The surface covered by this nanobody is a patch of β-strands, mixing hydrophobic and charged side chains, on a BsuPI-related putative proteinase inhibitor from Pallidibacillus thermolactis. All structures and binding effects described here are computational predictions, and none comes from experiment.

Target sequence: MEEQKENLNKSEEKNGSIEKEFVNKKVGSEVAKHFQSLLQIKKEDGNLLLDFTLNNISKEDLTLTFTSGQHYDFLIFNKDNNLIYQWSKGRFFTMGMKDVMLEPGDQLKWSTSWDFENQIGEQVSKDEEYLIEFLVTAQVEPKVSPEELRSKEKYIP

Starting nanobody, numbered sequentially rather than by an antibody scheme: EVQLVESGGGLVQPGGSLRLSCAASGRTISTYSMAWFRQAPGQEREFVAGISWPPELILYADSVRGRFTNSRDNSKNTLYLQMNSLRAEDTAVYYCAAGENIDYSRGRSASAYSYWGQGTLVTVSS

The nanobody's CDR2 lies along a target strand, with Glu56 and Ile58 making backbone hydrogen bonds to target Lys109 and Gln107. Binder Pro55 rests on target Leu108 and Trp110, and binder Leu57 on Val100 and Leu108. From CDR3, Tyr104 touches target Val100, while Arg108 forms salt bridges with target Glu103 and Asp106. This design is the current lead at the outset.

The first mutant has leucine in place of Ile58, and its predicted affinity is lower. Isoleucine pairs through its backbone with target Gln107 and packs against Gln107 and Lys109, whereas the leucine mutant finds no reliable placement. The residues are isomers, so side-chain shape probably matters here.

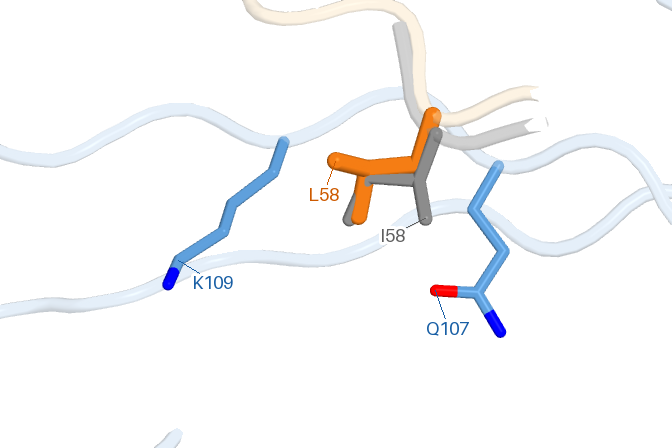
Leucine in place of Ile58 near target Gln107 and Lys109, with the old side chain gray, the new one orange and target residues blue. Here and below, any dashes link polar atoms that lie close in one sampled model; the text follows the consensus of the predictions, so the two can differ.

With glycine in place of Trp53, the nanobody is expected to be a stronger binder. The tryptophan only grazes target Lys98, and glycine makes no lasting contact. Shedding a bulky, little-used ring may let CDR2 settle more comfortably, though the contacts do not show this. The Gly53 mutant becomes the current lead.

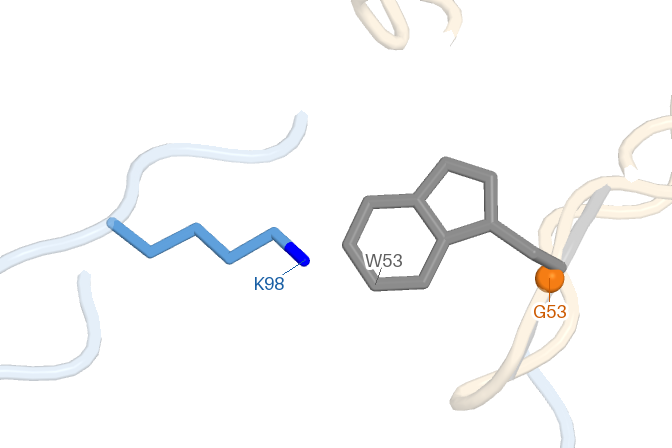
Glycine in place of Trp53, with target Lys98.

Tyrosine in place of Ile58, together with lysine in place of Arg108, is predicted to destabilize the complex. The tyrosine keeps the backbone bond to target Gln107 and the packing on Lys109, but no longer packs on Gln107. The lysine pairs with target Glu103 and loses Asp106, perhaps because its compact amino group cannot span the acids as arginine's guanidinium does. Either loss could contribute.

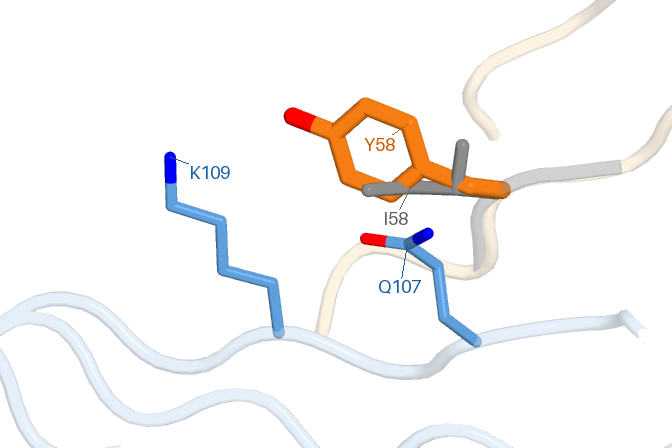
Tyrosine in place of Ile58, with target Gln107 and Lys109.

The next mutant carries alanine in place of Pro55 and arginine in place of Tyr104. Predicted affinity is much lower. In the current lead, the proline lies against target Leu108 and Trp110, and the tyrosine against Lys98 and Val100; the mutant has no dependable binding position. Alanine offers less nonpolar surface and arginine may be repelled by Lys98, but their effects cannot be separated.

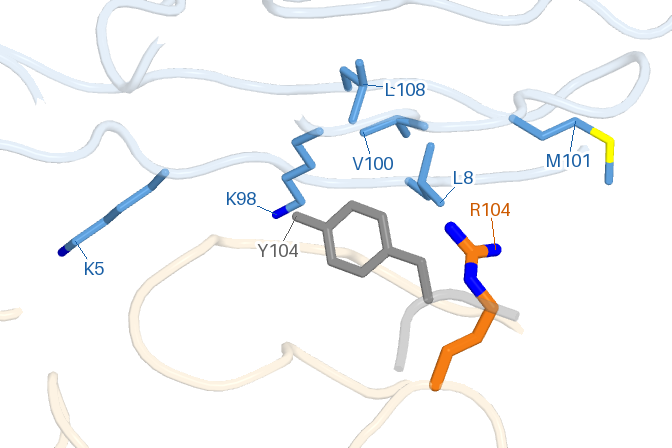
Arginine in place of Tyr104, with target residues including Lys98, Val100 and Met101.

Placing glutamine in place of both Glu56 and Ile58 is predicted to be very harmful. The original residues make the backbone bonds to target Lys109 and Gln107, and no convincing complex emerges without them. Glutamine could make the same bonds, so the cause may be the lost negative charge near Lys109, the lost hydrophobic packing, or both.

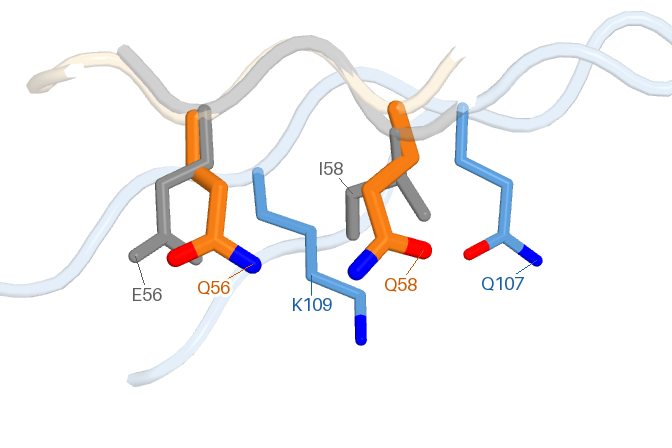
Glutamine in place of Glu56 and Ile58, with target Gln107 and Lys109.

A mutant with valine in place of Pro55 and tryptophan in place of Glu56 is expected to be a far weaker binder. Its position on the target is uncertain, so neither the packing on target Leu108 and Trp110 nor the bond to Lys109 can be confirmed. Losing proline's rigidity while adding a large ring next door may disturb the loop.

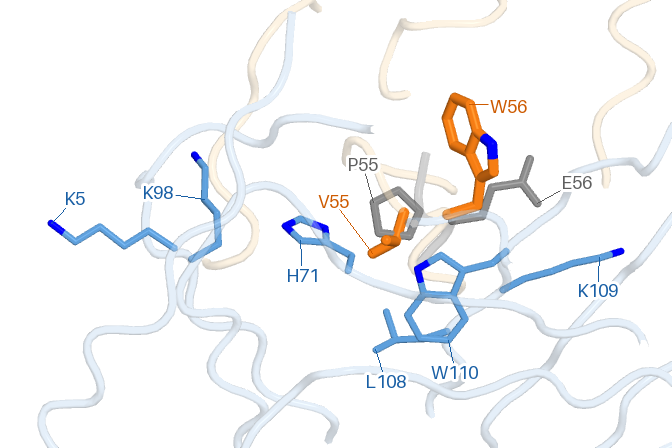
Valine in place of Pro55 and tryptophan in place of Glu56, with target residues including Leu108, Lys109 and Trp110.

Tyrosine in place of Ile58, this time alone, lowers predicted affinity. Again the backbone bond to target Gln107 and the contact with Lys109 survive, while packing on Gln107 disappears. Binder Pro54 gains a backbone hydrogen bond to target Lys98, and binder Leu57 reaches target Leu102, apparently without compensating. The tyrosine is therefore unfavorable in this lead even with Arg108 intact.

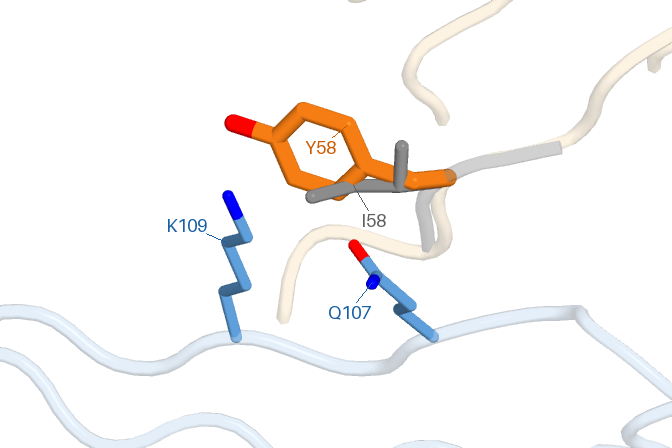
Tyrosine in place of Ile58 as a single mutation, with target Gln107 and Lys109.

Combining valine in place of Ile58 with lysine in place of Arg108 is predicted to destabilize the complex severely. No trustworthy arrangement replaces the original packing on target Gln107 and Lys109 or the salt bridges to Glu103 and Asp106. Both mutations look conservative, but each shortens a side chain, and the losses may add up.

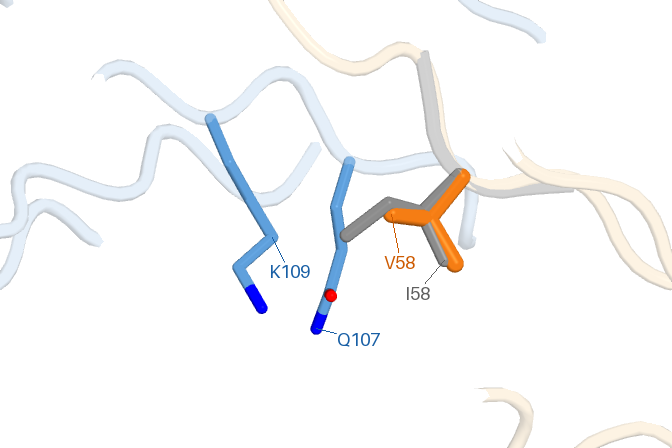
Valine in place of Ile58, with target Gln107 and Lys109.

Predicted affinity falls sharply with histidine in place of Arg108. Arginine engages target Glu103 and Asp106, while the histidine mutant cannot be placed with confidence. Histidine is shorter and mostly uncharged at neutral pH, so this single mutation suggests that the acidic site needs a long, positive partner.

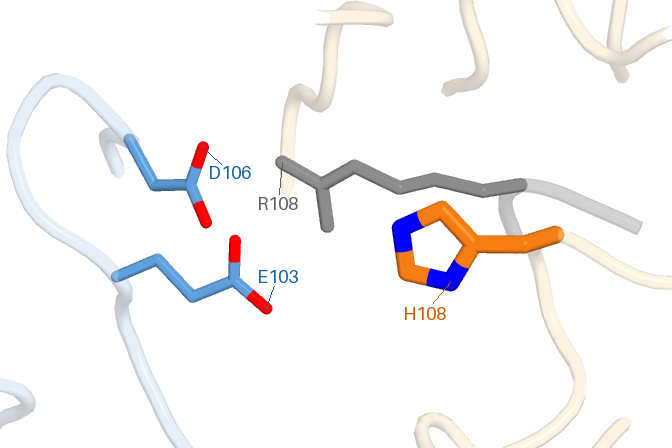
Histidine in place of Arg108, with target Glu103 and Asp106.

Isoleucine in place of Pro55, paired with serine in place of Ile58, is predicted to be highly harmful. The original residues pack along the target from Gln107 to Trp110, and the mutant settles into no clear position. Serine is probably too small to cover Gln107 and Lys109, and isoleucine lacks proline's backbone constraint; either could be responsible.

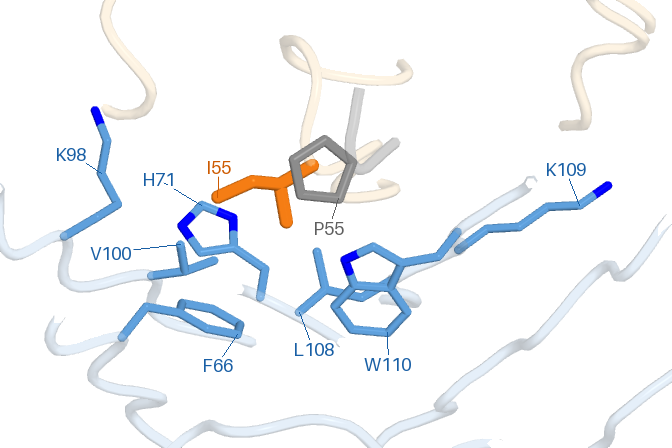
Isoleucine in place of Pro55, with target residues including Val100, Leu108 and Trp110.

With threonine in place of Leu57 and tyrosine in place of Ile58, predicted affinity is higher. Threonine retains leucine's contacts with target Val100 and Leu108, and tyrosine keeps the backbone bond while packing on both Gln107 and Lys109. The whole nanobody shifts: its Pro55 gains target Lys98 and Val100, and its Tyr60 forms a backbone hydrogen bond to target Asp106. In exchange, binder Arg65 loses its bond to target Gly105, and binder Tyr104 leaves Lys98.

Since the tyrosine alone is predicted to be harmful, threonine makes the difference in this pairing, although it is never tested by itself. Its smaller, strand-favoring side chain may permit a position that suits the ring. This mutant, which retains Gly53, becomes the current lead.

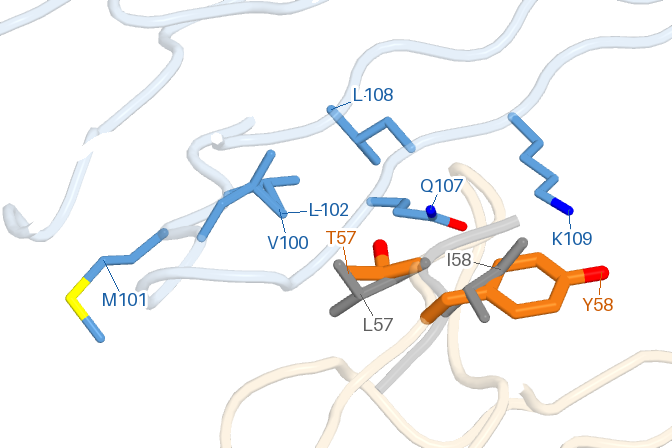
Threonine in place of Leu57 and tyrosine in place of Ile58, with target residues including Val100, Gln107, Leu108 and Lys109.

Aspartate in place of Thr31 and valine in place of Pro54 give what is expected to be a weaker binder. Position 31, in CDR1, stays clear of the target. Valine makes a backbone hydrogen bond to target Lys98, which proline only brushes, while binder Pro55 trades Lys98 for Phe66. These contacts do not clearly explain the result.

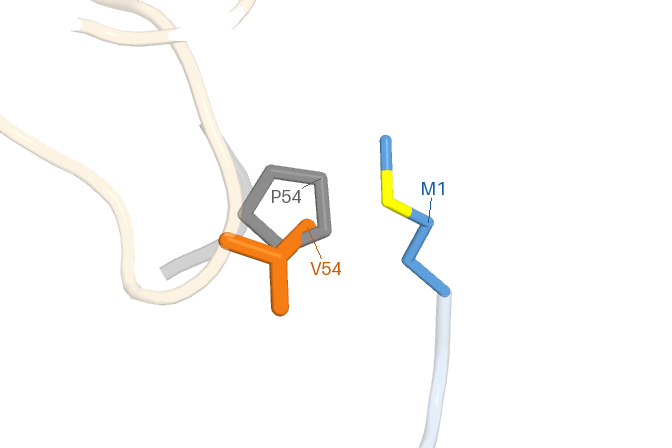
Valine in place of Pro54, with target Met1.

Valine in place of both Pro54 and Gly107 is predicted to destabilize the complex greatly. Val54 only skims target His71 and Lys98, and binder position 107 makes no steady contact before or after. Binder Pro55 gains target Phe66 and binder Tyr104 gains Asp99, but the current lead's salt bridge from binder Asp103 to target Lys98 disappears, which may be the greater change.

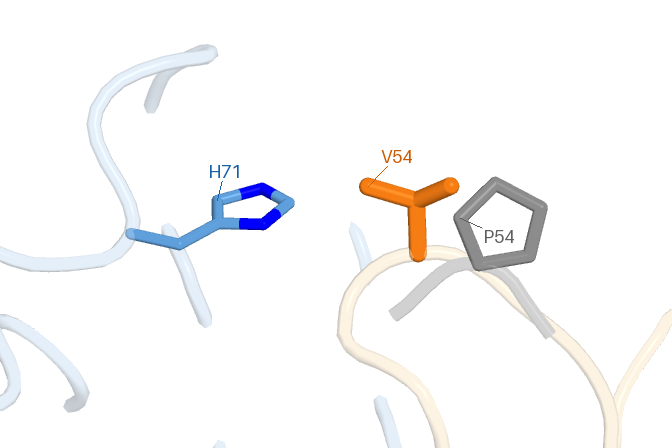
Valine in place of Pro54, with target His71.

For valine in place of Gly107 together with isoleucine in place of Ser109, predicted affinity is lower. Neither CDR3 position steadily touches the target in either design. Binder Pro54 gains a backbone bond to target Lys98 and binder Pro55 moves from Lys98 to Phe66, while the Asp103 salt bridge is again lost. The effect appears indirect.

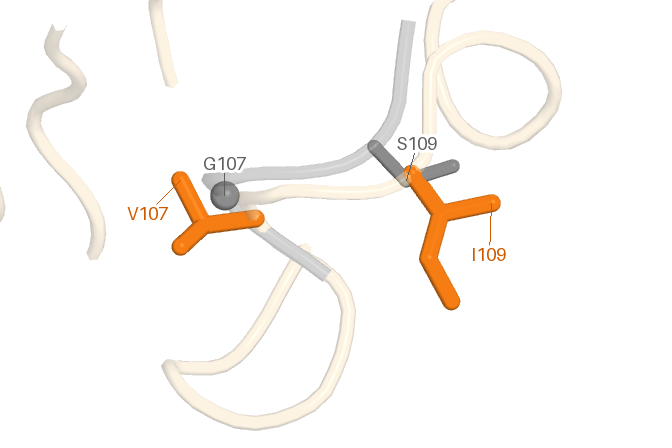
Valine in place of Gly107 and isoleucine in place of Ser109, with no target residue near enough to draw.

On its own, valine in place of Gly107 is predicted to be very harmful. It still makes no lasting target contact, and although binder Pro54 bonds to target Lys98 and binder Pro55 gains Phe66, binder Asp103 loses Lys98. Every Val107 mutant lacks this salt bridge, suggesting that glycine allows a CDR3 shape that branched valine resists.

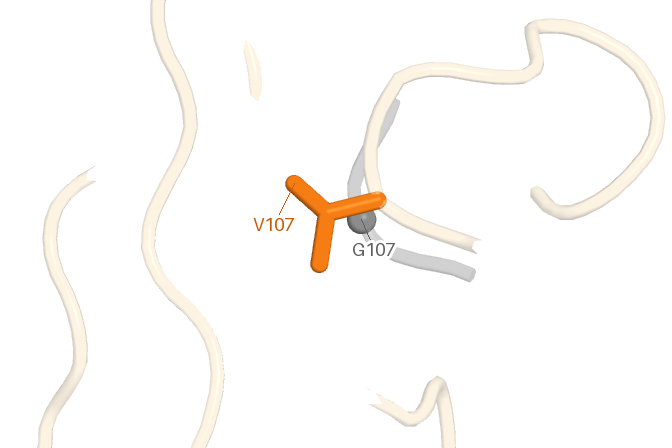
Valine in place of Gly107, with no target residue close enough to show.

The best design overall carries glycine in place of Trp53, threonine in place of Leu57 and tyrosine in place of Ile58. It is expected to be a much stronger binder than the starting nanobody, though its modelled interface is only moderately certain.

Final sequence: EVQLVESGGGLVQPGGSLRLSCAASGRTISTYSMAWFRQAPGQEREFVAGISGPPETYLYADSVRGRFTNSRDNSKNTLYLQMNSLRAEDTAVYYCAAGENIDYSRGRSASAYSYWGQGTLVTVSS

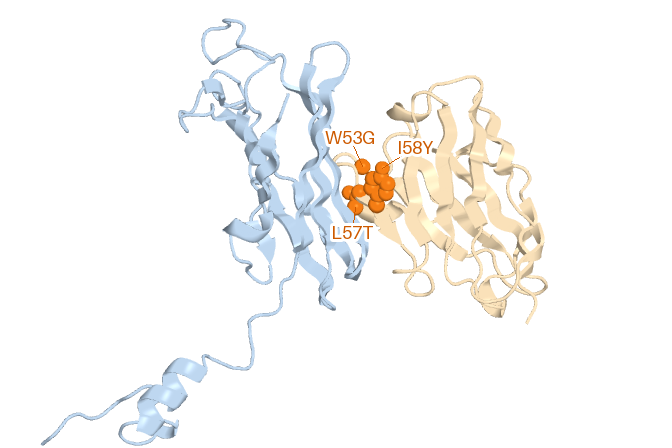
The final complex, with the target pale blue, the nanobody pale orange and side chains that differ from the start as orange spheres.

For this target, the predictions favor a CDR2 whose backbone pairs with target Gln107 and Lys109 through binder positions 56 and 58. They favor compact side chains, Pro55 and Thr57, over target Val100 and Leu108, with Tyr58 covering Gln107 and Lys109 when Thr57 accompanies it. In CDR3, they favor a long positive Arg108 against target Glu103 and Asp106, an acidic Asp103 against target Lys98, and Tyr104 on target Val100 and Met101. Glycine is preferred at binder positions 53 and 107, despite making no steady contact.

The predictions disfavor histidine at binder position 108, valine at 107, and leucine or tyrosine at 58 while Leu57 remains. Replacing the binder's Pro54, Pro55, Glu56 or Tyr104, or putting lysine at 108, also looks risky, although those mutations appear only in combinations.